The target is a bacterial Roadblock/LAMTOR2 domain-containing protein. Its site is a largely helical surface, with a hydrophobic middle and charged and polar residues at either end.

Target sequence: MMNEIFKISEDVRYVAIYRNGHLKTQSKGNTKDASSSESDKYEELLANPIMLKAASQRGNIDCGGLDYLLVRYGNFFQFILPVSWGHVSVCIEKNGDPIAIGQKVKSLFKEDIGLA

Starting minibinder, 94 residues: SEEFDIKITKLSKSLMDLMDNVEKAKNKKEDKKDVKKSAKELLKAIKEFLKLKSASDKIKKLVLQFIIAVLEAIIAYSGSPDVKKLLKDVKKLQ

The predicted pose of the binder on its target:
Amino acid sequence: MMNEIFKISEDVRYVAIYRNGHLKTQSKGNTKDASSSESDKYEELLANPIMLKAASQRGNIDCGGLDYLLVRYGNFFQFILPVSWGHVSVCIEKNGDPIAIGQKVKSLFKEDIGLA
Amino acid sequence: SEEFDIKITKLSKSLMDLMDNVEKAKNKKEDKKDVKKSAKELLKAIKEFLKLKSASDKIKKLVLQFIIAVLEAIIAYSGSPDVKKLLKDVKKLQ
Repeated sequence: MMNEIFKISEDVRYVAIYRNGHLKTQSKGNTKDASSSESDKYEELLANPIMLKAASQRGNIDCGGLDYLLVRYGNFFQFILPVSWGHVSVCIEKNGDPIAIGQKVKSLFKEDIGLA
Repeated sequence: SEEFDIKITKLSKSLMDLMDNVEKAKNKKEDKKDVKKSAKELLKAIKEFLKLKSASDKIKKLVLQFIIAVLEAIIAYSGSPDVKKLLKDVKKLQ
């Protein structure tokens, strides 16, 4: 599944898949190191889940729930898709199109979104 | 490394449980006992994470600061006395 995400665009620089307590990460051009750094673990195991939870609770009030979270950091976009078993996180170069890339990511995981 | 993942995941889940229980207590008139229980579980998860020798002091500080900011927001939203007590206990761990 990670390879399919990287094939969406050359602008995909990082992919994380958090599934049922298990985190897998991969950076573009780095295939030898499957281990997540301490900062990636903070991000994907704590910060991103909490941000998704807060946005979901707000969205459930009167906004039709949460679709996805898009964060613009100074150096890149991060597209974060909640799914039934966790989330998918995709970092996209600042010159990329995060909405277009995000829609293709949603398509890859469409069967996992509808279970919520 | 696996112990790090287990402990930080437990932290995240415990915080999400607290967020759920606070929302339920405010909107659906759920029993405040669940807020108190999840606050205690979160404090335990924080203490277990801080005992890890495999986690750097830098990441421990970052995690505490993140949790404190979230708890302050929950208190501002809910006014929960159980979360106020939790925040006081968490700040002692700094």

All structures and binding outcomes here were computed, and none was tested by experiment.

At the start, the binder's first and third helices covered the target's Y42, L45, L46 and I50. On either side, binder D5 and D20 formed salt bridges with target K41 and K53. Each mutant made two swaps in the best design so far, and swap positions always refer to the binder.

The first mutant combined D to Q at position 20 with L to V at position 62, and was predicted to be detrimental to binding. In helix 1, Q20 traded the salt bridge to target K53 for a hydrogen bond and packing, while binder M19 lost its backbone hydrogen bond to target Q57. In helix 3, V62 still met target Y42. The lost polar contacts may explain the decline, and the starting design stayed.

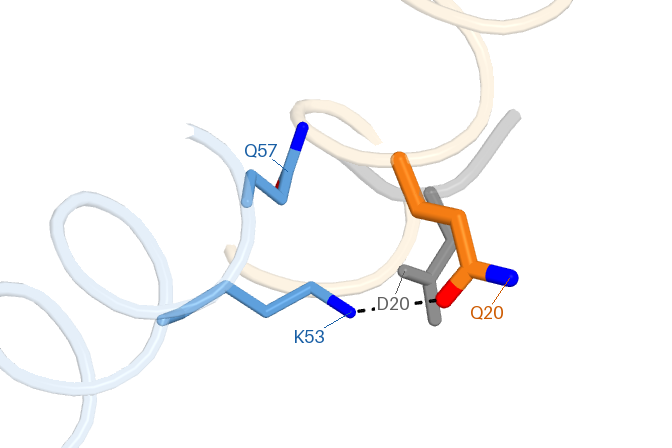
D to Q at position 20 near target K53 and Q57, with the old side chain gray, the new one orange and target residues blue. Each close-up shows one of several predicted models, with close polar atoms joined by dashes; some don't hold up in repeat predictions, and the text doesn't count them.

The mutant with T to I at position 9 and M to Q at position 16 was a far stronger predicted binder than the start. In helix 1, T9 had only grazed the target, whereas I9 settled against its G21 and L45. Q16 exchanged target P49 for I50 and stayed against K53. Isoleucine plausibly suited the nonpolar patch and glutamine the lysine's surroundings, but their shares could not be separated. Both were carried forward.

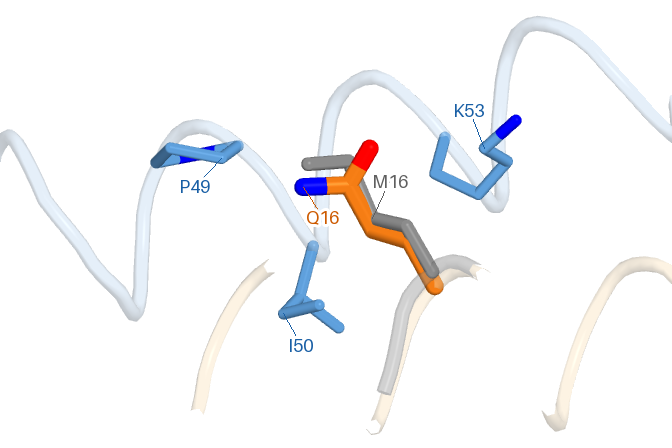
M to Q at position 16, with target P49, I50 and K53.

When A to L at position 25 and V to A at position 63 were introduced, modelled binding improved. Position 25, in helix 1, had no lasting target contact either way. In helix 3, the smaller A63 met target Y42 instead of L46, and binder F66 lost contact with Y42. These shifts did not clearly explain the gain. Both swaps joined the best design so far.

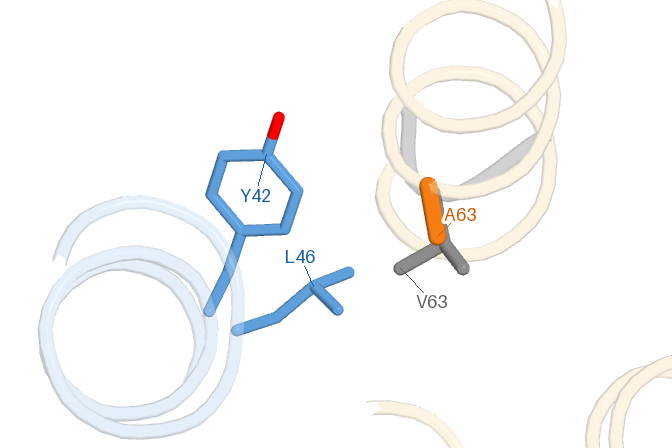
V to A at position 63, with target Y42 and L46.

With Q to Y at position 16 and D to Q at position 20, the binder was expected to fall far short of the best design so far. Y16 kept target K53 but lost I50. Q20 hydrogen-bonded to K53 in place of the salt bridge, and binder positions 19 and 20 both lost hydrogen bonds to target Q57, probably loosening this end of the interface.

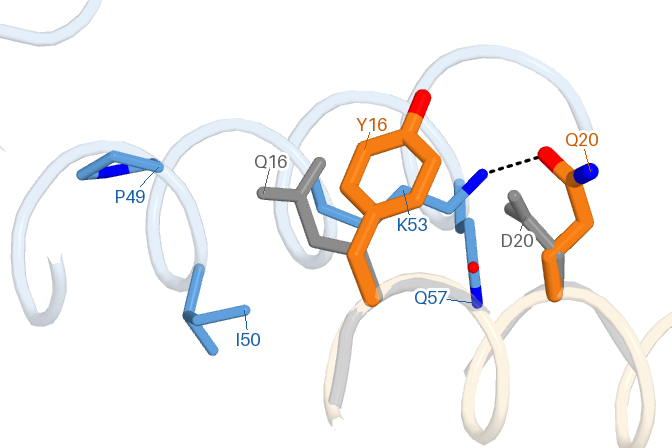
Q to Y at position 16 and D to Q at position 20, with target I50, K53 and Q57.

For predicted binding, S to Q at position 1 with D to F at position 5 was strongly detrimental. The terminal residue only brushed target K41 in either form. In helix 1, F5 reached target G21, H22, L23 and L45 but gave up the salt bridge to K41. The added packing apparently could not replace that charge pair.

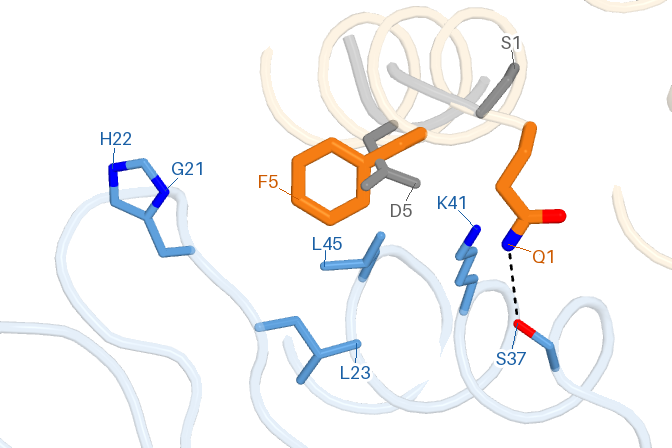
D to F at position 5 and S to Q at position 1, with target G21, H22, L23, K41 and L45.

The mutant carrying E to N at position 2 and I to V at position 46 was modelled as roughly equivalent to the best design so far, and was not kept. N2, in helix 1, gained only a glancing contact with target K41. Binder position 46, in helix 2, stayed out of the interface.

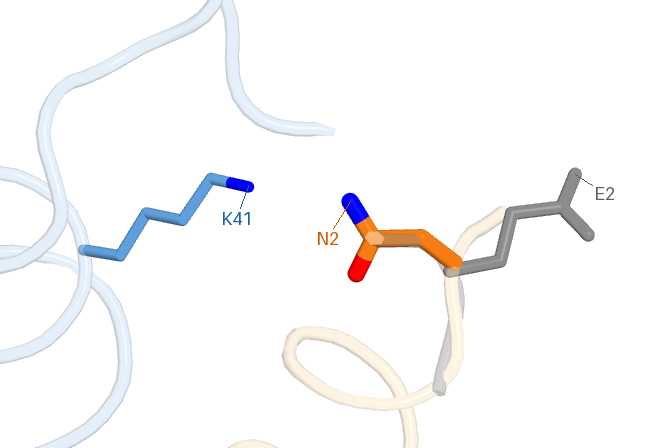
E to N at position 2, with target K41.

When S to H at position 56 and I to R at position 59 went in, predicted binding weakened greatly. The binder's loop residue S56 had hydrogen-bonded to target E38 through backbone and side chain, while I59 in helix 3 lay against target E38 and Y42. The mutant could not be placed reliably on the target, perhaps because the larger side chains did not fit there.

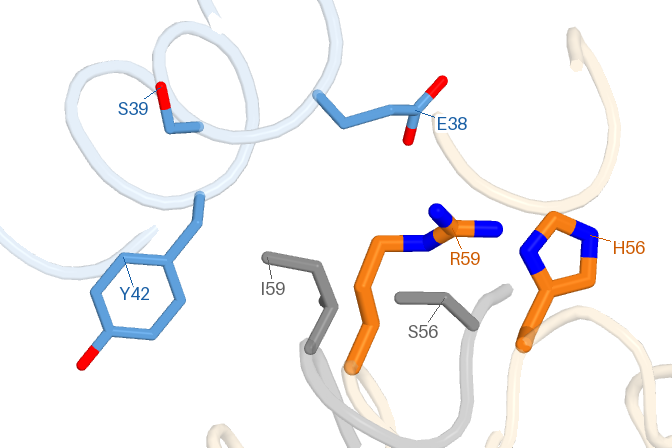
I to R at position 59 and S to H at position 56, with target E38, S39 and Y42.

As far as computed binding went, I to V at position 67 with P to D at position 81 was neutral. These positions, in helices 3 and 4, made no persistent target contact before or after. Binder L11 picked up target L46 without evident benefit, and neither swap was retained.

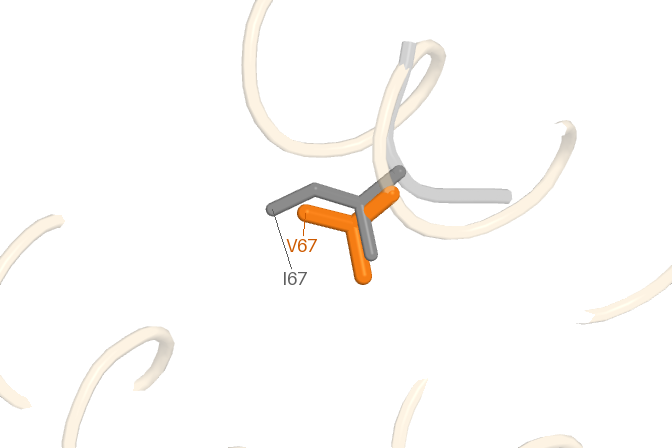
I to V at position 67, with no target residue near enough to draw.

Set against the best design so far, the mutant with E to D at position 23 and K to A at position 51 had about the same predicted affinity. In helix 1, the shorter D23 still leaned on target Q57 but lost its hydrogen bond, suggesting that this bond was dispensable. Binder position 51, in helix 2, remained outside the interface, and binder L11 again reached target L46. The pair was set aside.

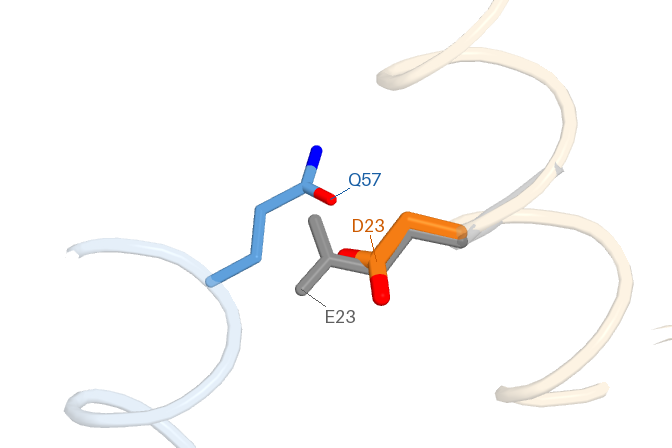
E to D at position 23, with target Q57.

With M to H at position 19 and S to A at position 54, the binder was predicted to trail the best design so far by a wide margin. In helix 1, M19 had nestled against target I50, K53 and A54, whereas H19 offered only a hydrogen bond to Q57. Binder V70 also lost target I50. Loop position 54 skimmed target E38 either way, so the lost nonpolar packing seemed the likelier cause.

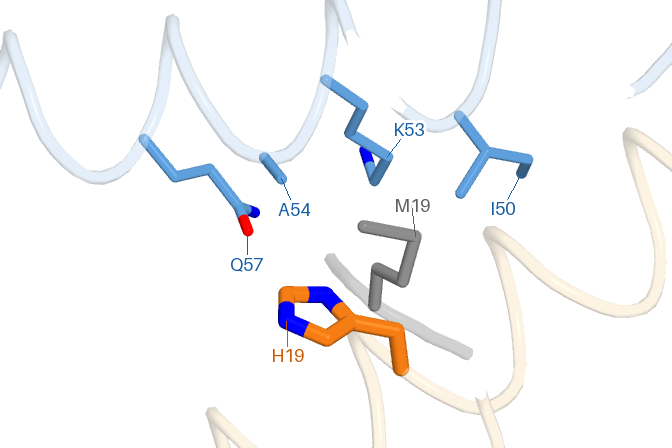
M to H at position 19, with target I50, K53, A54 and Q57.

Pairing F to M at position 4 with E to V at position 23 was highly detrimental to modelled binding. In helix 1, the F4 ring had spanned target E38 and K41, but M4 reached only K41. V23 could not hydrogen-bond to target Q57 and hardly met it, and binder I8 lost target L46. Contacts gained elsewhere apparently did not offset losses along the helix.

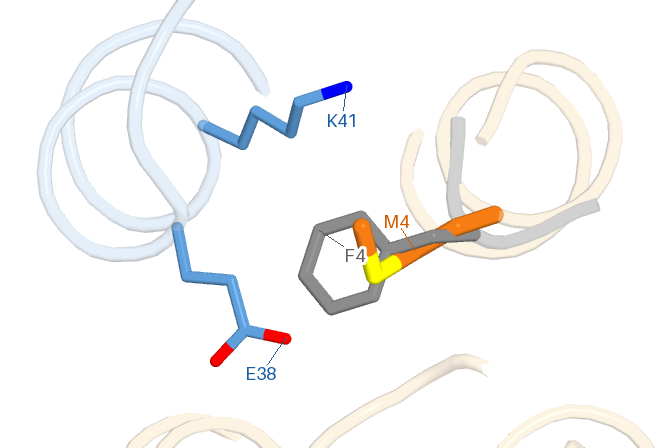
F to M at position 4, with target E38 and K41.

The mutant with I to V at position 8 and V to L at position 70 was a much weaker predicted binder than the best design so far. In helix 1, I8 had touched target Y42, L45 and L46, but the shorter V8 kept only L45. In helix 3, L70 made less contact with target I50 than the smaller valine had. Shape seemed to matter here as well as hydrophobicity.

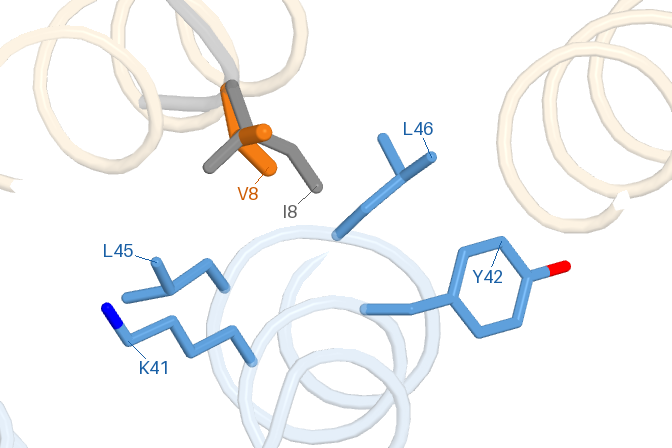
I to V at position 8, with target Y42, L45 and L46.

When I to R at position 8 and M to Q at position 19 were introduced, computed binding fell sharply. No dependable arrangement of the complex emerged, so the new contacts were unknown. Both original side chains had covered hydrophobic target residues, where a charge or an amide would probably be costly to bury.

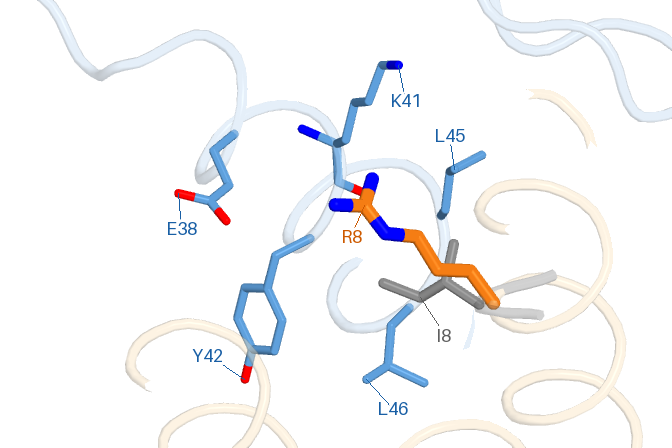
I to R at position 8, with target E38, K41, Y42, L45 and L46.

Carrying E to K at position 23 and S to T at position 56, the binder was expected to perform far below the best design so far. K23 lost the hydrogen bond to target Q57 and only grazed target Q57 and I61. T56 kept both hydrogen bonds to target E38 and added packing. The contacts did not explain so large a drop, though the reversed charge or the threonine's branching may have contributed.

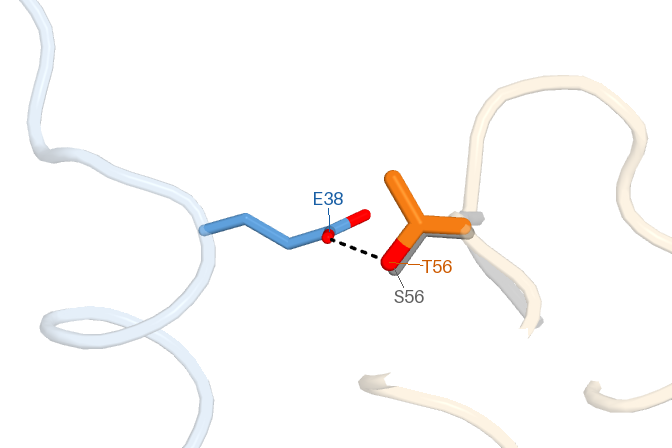
S to T at position 56, with target E38.

In terms of predicted binding, M to Q at position 19 with A to L at position 55 was very harmful. Q19 gained a hydrogen bond to the backbone of target I50 but lost target A54. Loop position 55 still scarcely met target E38, yet neighbouring binder S56 lost its backbone hydrogen bond to that residue. A partly buried amide, a disturbed loop or both could have been responsible.

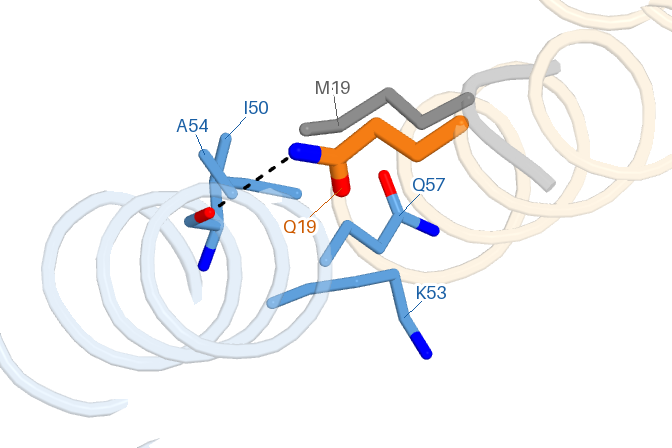
M to Q at position 19, with target I50, K53, A54 and Q57.

The mutant combining M to H at position 19 and E to D at position 23 was modelled as a far weaker binder than the best design so far. H19 again only hydrogen-bonded to target Q57, binder V70 lost target I50, and D23 made no lasting contact. Since D23 had been tolerated earlier, the histidine was the stronger suspect.

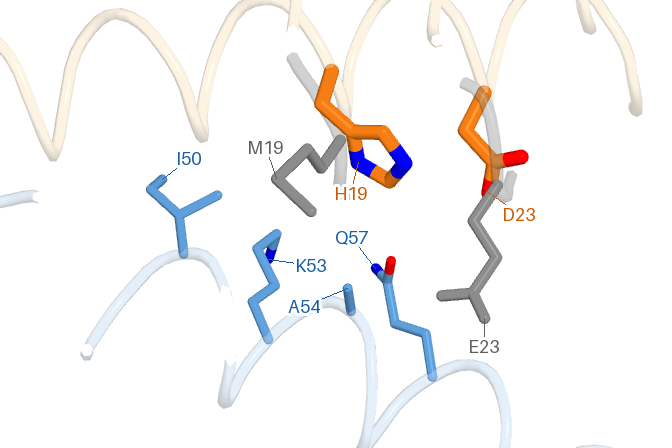
M to H at position 19 and E to D at position 23, with target I50, K53, A54 and Q57.

Introducing F to R at position 4 and F to W at position 66 greatly weakened predicted binding. R4 formed a salt bridge with target E38 but brought its positive charge close to target K41. In helix 3, the bulkier W66 kept target L46 and A47 but lost I50. Binder I8 and L62 lost target L46 and Y42 respectively, suggesting a poorer fit across the hydrophobic middle.

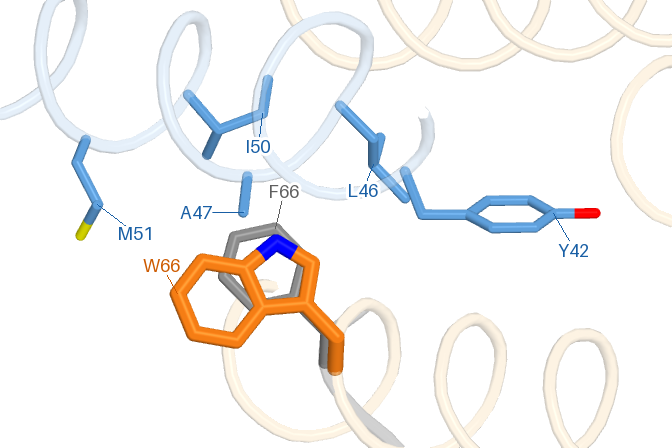
F to W at position 66, with target Y42, L46, A47 and I50.

With S to V at position 1 and L to M at position 62, the binder was expected to track the best design so far closely. M62 rested on target Y42 as leucine had, and the terminal residue brushed target H22 instead of K41. Binder E2 gained a salt bridge to target K41 with no clear payoff, and the swaps were not adopted.

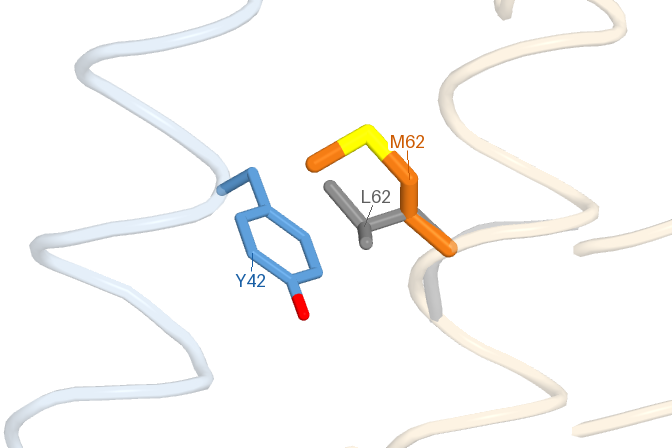
L to M at position 62, with target Y42.

For computed binding, S to I at position 12 with Q to M at position 16 was severely detrimental. In helix 1, S12 had hydrogen-bonded to the backbone of target L45 and touched L46, while binder Q16 lay against target I50 and K53. The mutant's placement was too uncertain to read contacts from. Methionine had occupied position 16 at the start, so the likelier culprit was I12, which added bulk and lacked a hydroxyl.

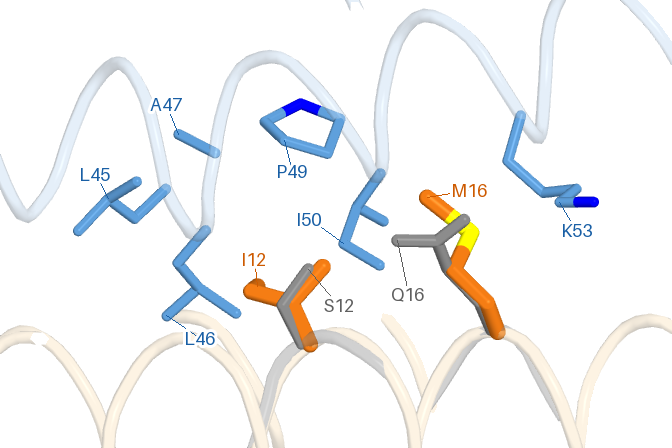
S to I at position 12 and Q to M at position 16, laid onto the earlier design's pose, with target L45, L46, I50 and K53.

The best design overall came from the third mutant. It carried T to I at position 9, M to Q at position 16, A to L at position 25 and V to A at position 63. Its predicted binding was far better than the start's, and its interface was modelled with confidence.

Final sequence: SEEFDIKIIKLSKSLQDLMDNVEKLKNKKEDKKDVKKSAKELLKAIKEFLKLKSASDKIKKLALQFIIAVLEAIIAYSGSPDVKKLLKDVKKLQ

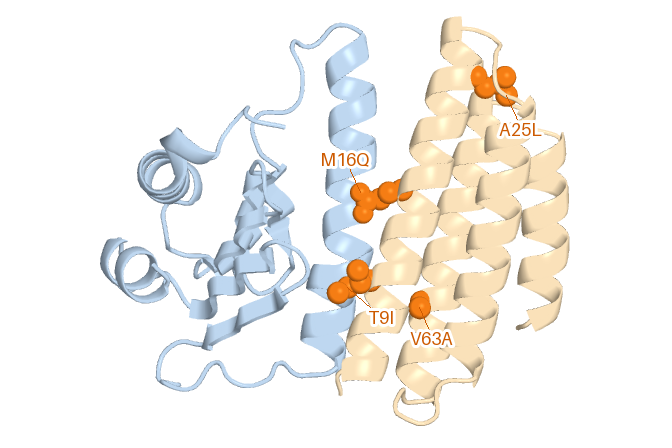
The final complex, with the target pale blue, the binder pale orange and the side chains that differ from the start as orange spheres.

The predictions favored a binder with closely fitted nonpolar side chains over the target's hydrophobic middle: I8 and I9 around target L45, F66 across target L46, A47 and I50, and L15, M19 and V70 around target I50. Binder I59, A63 and a leucine or methionine at position 62 covered target Y42. At the edges, they favored an aromatic F4 across target E38 and K41, aspartates at positions 5 and 20 facing target K41 and K53, and Q16 beside K53. Small serines at positions 12 and 56 supplied hydrogen bonds to the target's L45 backbone and E38.

Because swaps came in pairs, the lessons for single positions remained inferences. The predictions argued most consistently against polar replacements for binder M19, and also against removing either of those aspartates, shortening or charging I8, placing positive charge at positions 4, 23 or 59, and enlarging positions 12, 56, 66 or 70. A new hydrogen bond or salt bridge did not appear to make up for lost hydrophobic fit.